The target was a barstar (barnase inhibitor) domain-containing protein from Dermacoccaceae.

Target sequence: MSSLTVTLARKESAVLRSQRSVREIAAVGERAGWTVVGLALEAPTDKAAFLDKCADAFDLPDWFGHNWDALADCIDDIQHEPGTLVVFDGAHHLAEHDLEVVRQIFTERVDLGPQPFVVVATSGAAGRDTDKP

Starting minibinder sequence: SAYYRYLNYPAPEFADSPEEEDRIYRERLALLREGLEEARGDGELYRRILRKYRRNLRRYRRFLAA

Predicted complex (target, then binder):
Amino acid sequence: MSSLTVTLARKESAVLRSQRSVREIAAVGERAGWTVVGLALEAPTDKAAFLDKCADAFDLPDWFGHNWDALADCIDDIQHEPGTLVVFDGAHHLAEHDLEVVRQIFTERVDLGPQPFVVVATSGAAGRDTDKP
Amino acid sequence: SAYYRYLNYPAPEFADSPEEEDRIYRERLALLREGLEEARGDGELYRRILRKYRRNLRRYRRFLAA
């Protein structure tokens, strides 16, 4: 049983990494009844382009100010039952500085939000493997 | 309301100096504290403001430690 399956079953929040495909991760979230958000970067992506992708992926309002602070405020307000699963593919396409900010925003939501929120980073990611107990 | 003034307040990421960044954090936190007071009796709004207060406070503490 993967740590993703356990995390979703327990309605916990986490930032995780996986070598499984976007499709496999999304299917786990769908089977658990979670809202699945796909955030896929297929080429080098700057701040403005990433914020545009977030606006589409999270269905952010038209008045969304395209800056990091505004993104963090919007992410704070996401409330789906039983939770939100973000499948973040291609994180290495961001410059290191931008990726650090994105990780801070997701970690803040994970640590501080009362609603379950899980981010799974796929492909090109290094670190903790969620495919094992 | 103080919460809506917070939503329109300049973001720390655009500060031109550490002194301006500190002032922005302090004012944003003050607006959020005032917003919490104004939201007594509206539990949903109160919890929303509390989340933003906690995030901004964590960021300010990180700024002070840098």

All structures were computed models of target and binder, and the binding outcomes were predictions drawn from them rather than measurements.

The first trial combined E13I and F14Y, and computed binding fell sharply. In the binder's loop, Glu13 had formed a salt bridge with target Lys47 and hydrogen bonds to the backbone of Trp68 and Asp69, while binder Phe14 lay against target Asn67. Isoleucine could supply neither polar interaction, and the variant had no reliable placement.

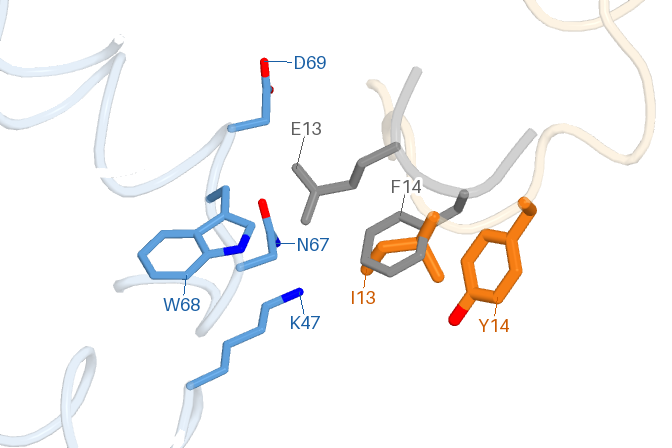
E13I and F14Y overlaid on the earlier pose, with old side chains gray, new ones orange, and target Lys47, Asn67, Trp68 and Asp69 blue. Each close-up shows one of several predicted models, with close polar atoms joined by dashes; the description keeps to bonds found in a majority of the models.

With N8P, E13D and F14Q, the design was predicted to bind far more weakly. Binder Asn8 had made no stable contact, but proline may have disturbed the first helix. The uncertain complex left this inseparable from the loop changes.

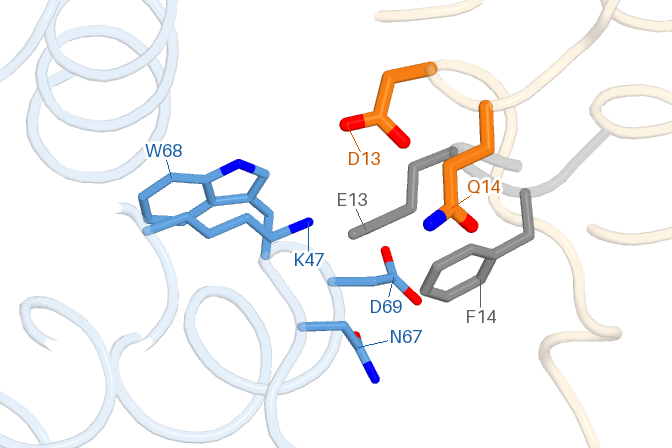
E13D and F14Q beside target Lys47, Asn67, Trp68 and Asp69.

R51I with R55E made the modelled interface deteriorate severely. On the binder's third helix, Arg51 had paired with target Asp77, and binder Arg55 with target Asp69, Asp73 and Asp76. No convincing arrangement emerged, plausibly because positive charge was removed and a carboxylate brought to an acidic surface.

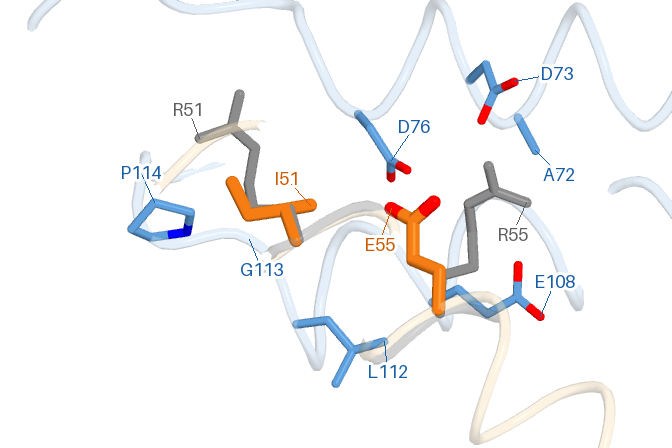
R51I and R55E overlaid on the earlier pose near target Asp73, Asp76 and Glu108.

At the same positions, R51E and R55G were predicted to diminish binding greatly. The binder's placement was unresolved; glutamate probably repelled the target's aspartates, while glycine offered no side chain and may have loosened the helix.

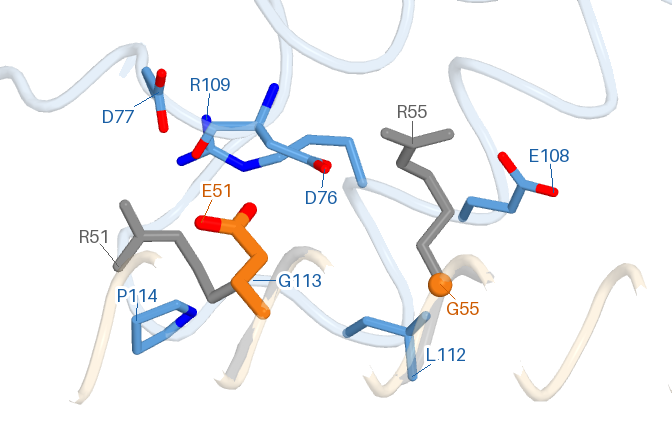
R51E and R55G overlaid on the earlier pose near target Asp76, Asp77 and Glu108.

The charge reversals E13K, R51E and R59D sent computed binding steeply down. The original binder residues had paired with target Lys47, Asp77 and Glu108, respectively. Each attraction could have become a repulsion, although no dependable structure showed this.

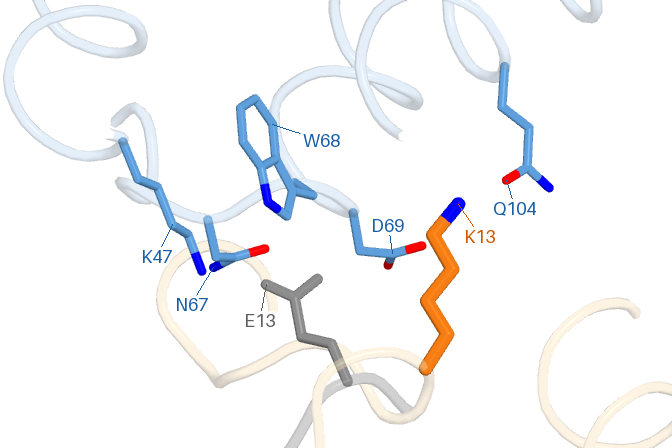
E13K near target Lys47, Trp68 and Asp69.

E13D and R62T came next, and the modelled interface improved. The contacts did not explain why: binder Asp13 kept none of the glutamate's steady interactions, and binder Thr62 lost the arginine's hydrogen bond to target Gln104. Binder Lys52 gained packing against target Asp76, but other packing disappeared. This variant became the best design so far.

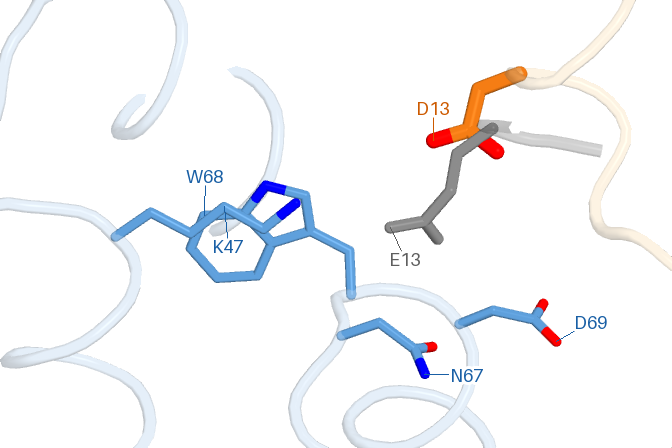
E13D near target Lys47, Asn67, Trp68 and Asp69.

Adding A11S and T62A lowered computed binding substantially. Binder Ser11 rested against target Asp69 as alanine had, and binder position 62 still lacked a stable partner, so the contacts offered no clear cause.

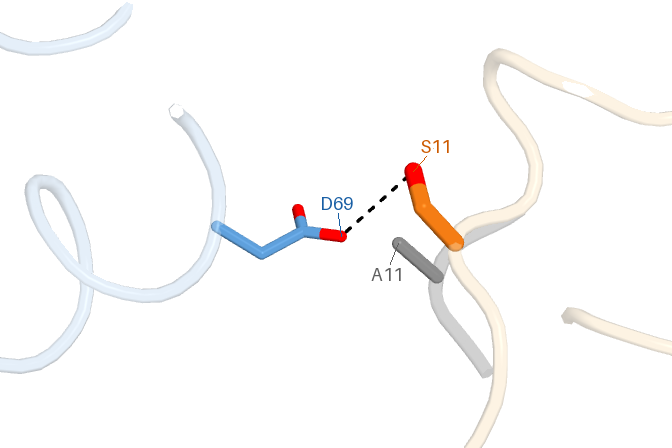
A11S beside target Asp69.

A variant carrying A11S, P12V and F14D was predicted to bind more tightly. Binder Ser11 now touched target Asn67 and hydrogen-bonded to target Asp69, which also bonded to the backbone of binder Val12. Unlike proline, valine has an amide hydrogen to donate, which may have helped seat the loop. Binder Asp14 made no steady contact, but neighbouring Asp13 engaged target Lys47 and Trp68. All three substitutions were carried forward.

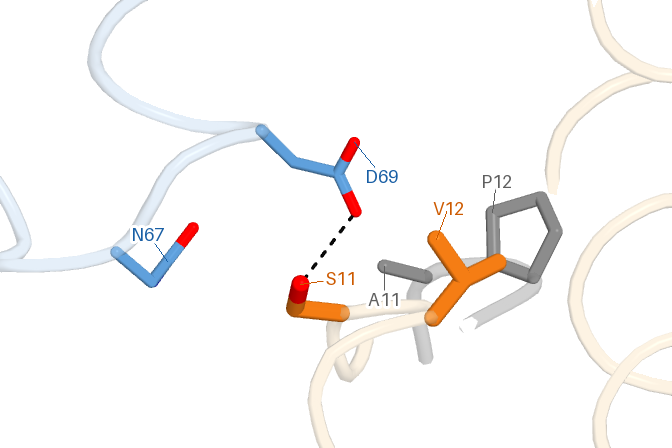
A11S and P12V beside target Asn67 and Asp69.

After D13L and R55N, the modelled interface deteriorated markedly. Binder Asp13 had paired with target Lys47, and binder Arg55 with target Asp73. Neutral replacements could preserve neither salt bridge, perhaps explaining why no well-defined complex emerged.

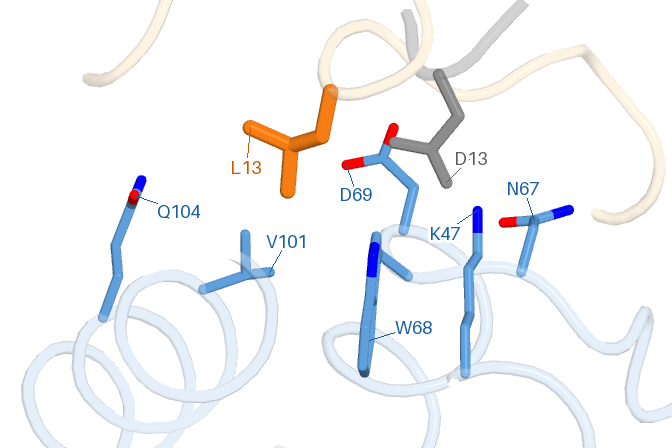
D13L near target Lys47, Trp68 and Val101.

R51W together with K52I was predicted to diminish binding severely. Both original binder residues had formed salt bridges with target Asp76 and Asp77. The variant could not be placed reliably, and its hydrophobic side chains seemed poorly suited to those carboxylates.

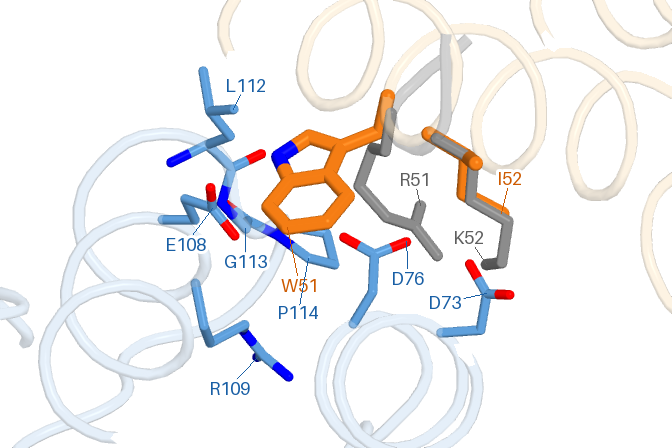
R51W and K52I overlaid on the earlier pose near target Asp73, Asp76 and Pro114.

With V12K and D13H, computed binding dropped sharply. Binder Lys12 retained the backbone bond to target Asp69 and added a salt bridge to it. Binder His13 lay against target Trp68 and Val101 but lost the links to target Lys47 and the Trp68 backbone, losses that may have outweighed the gains.

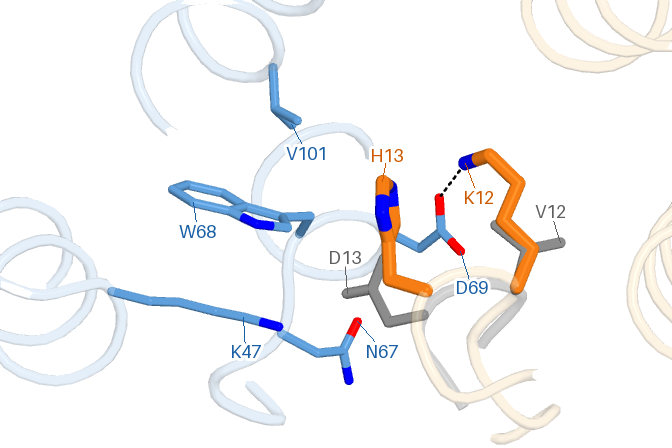
V12K and D13H near target Lys47, Trp68, Asp69 and Val101.

The combination of S11A, V12A and E21A was predicted to bind much more weakly. Binder Ala11 lost the serine's hydrogen bond to target Asp69, whereas binder Ala12 kept its backbone bond and position 21 had no steady contact before or after. The missing hydroxyl was a plausible cause, though not an isolated one.

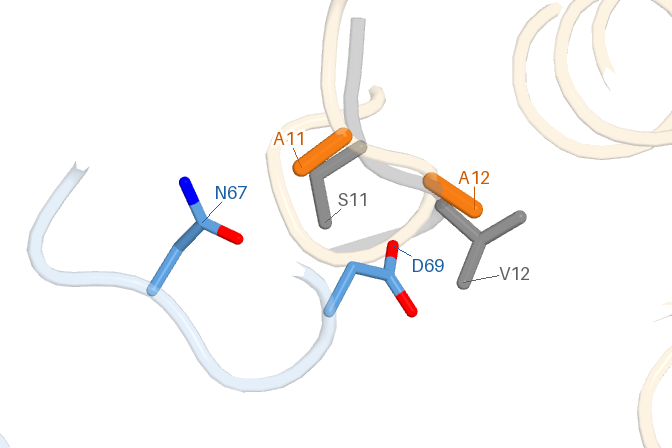
S11A and V12A beside target Asn67 and Asp69.

R28E and R58M caused a large deterioration of the modelled interface. On the binder's second helix, Arg28 had leaned against target Asp69, and glutamate put a like charge there. Binder Met58 gave up the arginine's salt bridge with target Asp111 and only grazed Leu112. Both substitutions probably eroded charge complementarity.

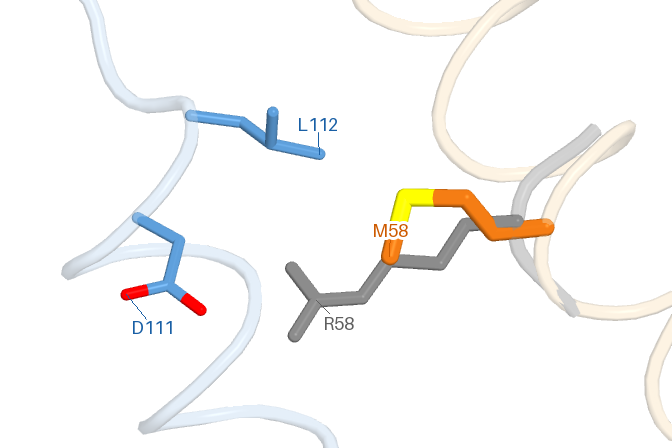
R58M near target Asp111 and Leu112.

With R51I and K52R, computed binding went down. Binder Ile51 still contacted target Asp76 and Pro114 but formed no salt bridges, while binder Arg52 paired with target Asp73 and Asp77 instead of Asp76 and Asp77. Retaining positive charge at binder positions 52 and 55, without adding an acid, may have made this setback milder than earlier ones involving position 51.

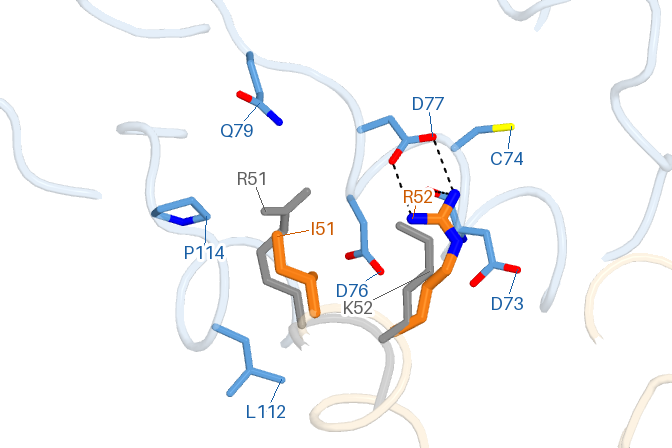
R51I and K52R near target Asp73, Asp76, Asp77 and Pro114.

D13W and E21K were predicted to boost binding. Binder Trp13 spread across target Trp68, Asp69, Val101 and Ile105, suggesting that its broad ring suited this largely hydrophobic patch, and it removed a negative charge from beside Asp69. Binder Asp14 took over the salt bridge with target Lys47. Binder Lys21 had no stable partner, although its charge may have helped near an acidic target. Both substitutions entered the best design so far.

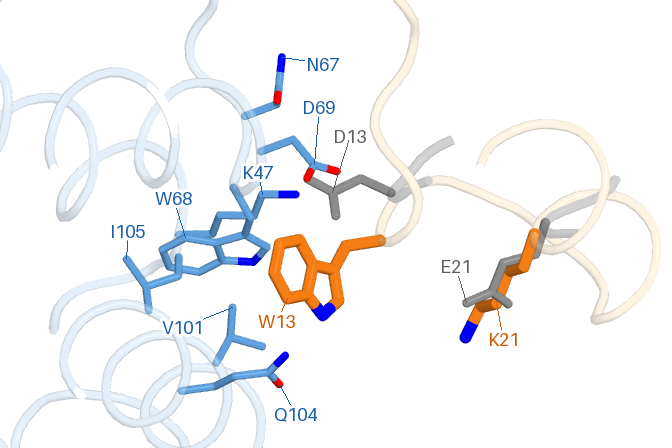
D13W and E21K, with target Lys47, Trp68, Asp69, Val101 and Ile105.

On introducing W13E and R47E, the modelled interface deteriorated. Binder Glu13 still touched target Trp68, but lost target Val101 and Ile105 and sat near the like-charged Asp69. Binder position 47 made no steady contact in either form, so losing the ring seemed a plausible cause, though it was not tested alone.

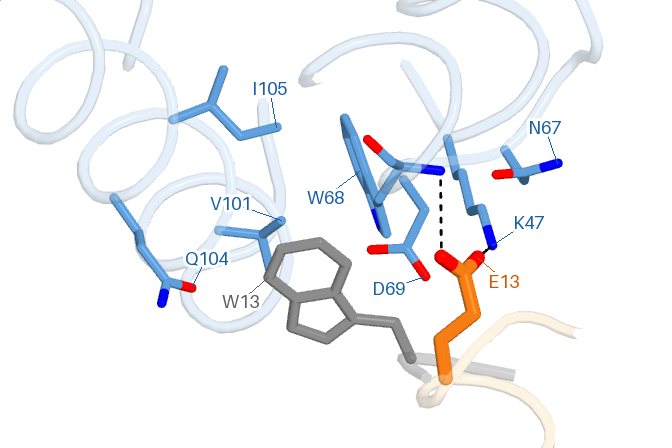
W13E near target Trp68, Asp69, Val101 and Ile105.

The variant with L7F and E44R was predicted to bind far more weakly. On the binder's first helix, Leu7 had rested against target Asp73; phenylalanine kept that contact and also reached target Trp63. On the third helix, binder Glu44 had only brushed target Gln79, and arginine found no lasting partner. Binder Arg55 lost its packing against target Ala72, but other contacts were gained, and these shifts did not explain so large a decline.

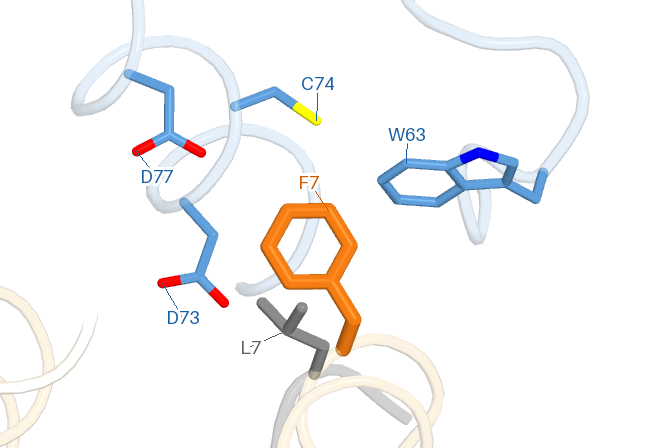
L7F near target Trp63 and Asp73.

Pairing W13E with S17T reduced computed binding. This time binder Glu13 reached target Lys47 and the backbone of Trp68 and Asp69, while binder Asp14 lost its salt bridge. Binder position 17 remained without a stable contact. Together, the W13E trials suggested that tryptophan's packing was worth more in this loop than glutamate's polar bonds.

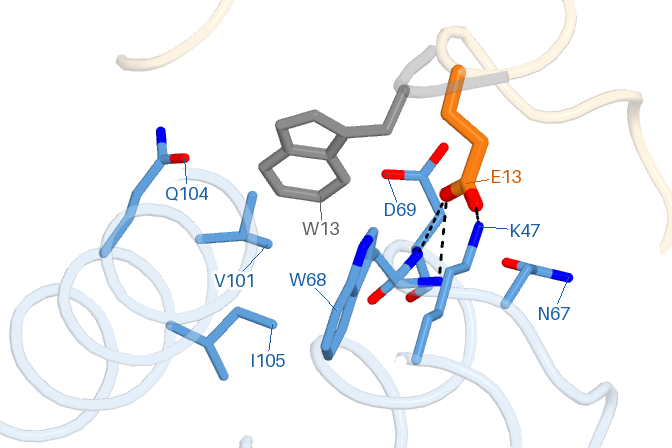
W13E near target Lys47, Asn67, Trp68 and Asp69.

S11L and V12K made the modelled interface deteriorate greatly. Binder Leu11 bonded to target Asp69 through its backbone but lacked the serine's hydroxyl and its packing against target Asn67 and Asp69. Binder Lys12 lost the valine's backbone bond, and the salt bridge between binder Asp14 and target Lys47 disappeared too. Although binder Pro10 and Trp13 gained contacts, the larger side chains may have shifted the loop out of its better fit.

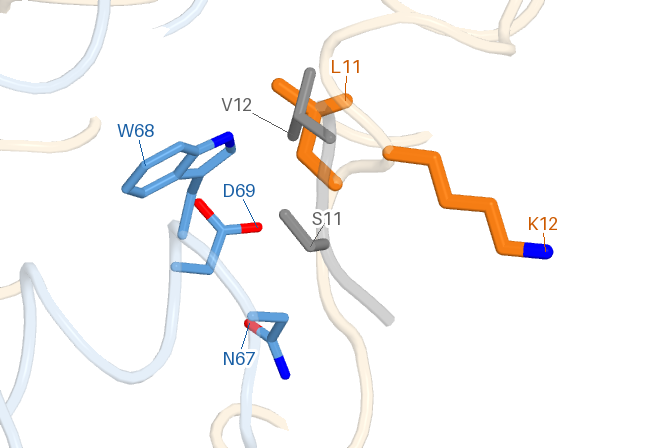
S11L and V12K beside target Asn67, Trp68 and Asp69.

The best design overall was the one produced by D13W and E21K. It differed from the start by A11S, P12V, E13W, F14D, E21K and R62T, had a confidently modelled interface, and was predicted to bind far more tightly than the starting minibinder.

Final minibinder sequence: SAYYRYLNYPSVWDADSPEEKDRIYRERLALLREGLEEARGDGELYRRILRKYRRNLRRYRTFLAA

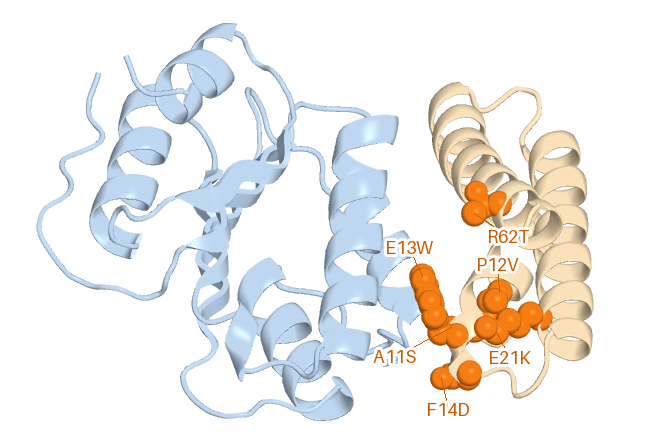
The whole final complex, with the target pale blue, the binder pale orange, and side chains that differ from the start as orange spheres.

The predictions favored a binder that met the target's acidic surface with long, positively charged side chains. On the binder's third helix, Arg48, Arg51, Lys52 and Arg55 together engaged target Asp73, Asp76 and Asp77, while binder Arg58 paired with target Asp111 and binder Arg59 with target Asp69 and Glu108. Binder Arg28 added another salt bridge to target Asp69, and binder Tyr6 and Leu7 lay against target Asp73. Every variant that removed or reversed the charge at binder position 28, 51, 52, 55, 58 or 59 had lower computed binding, although none of those substitutions was tested alone.

In the binder's loop, the predictions favored a small hydrogen-bonding serine at position 11 and a valine with a free backbone amide at 12, both directed at target Asp69. They also favored a broad aromatic ring at binder position 13 to cover target Trp68, Val101 and Ile105, with an acid at binder position 14 to pair with target Lys47. The computed outcomes argued against combinations that replaced that serine and valine, that left target Lys47 without an acidic residue in the loop, or that set acidic or hydrophobic side chains in place of the basic ones facing the target's carboxylates.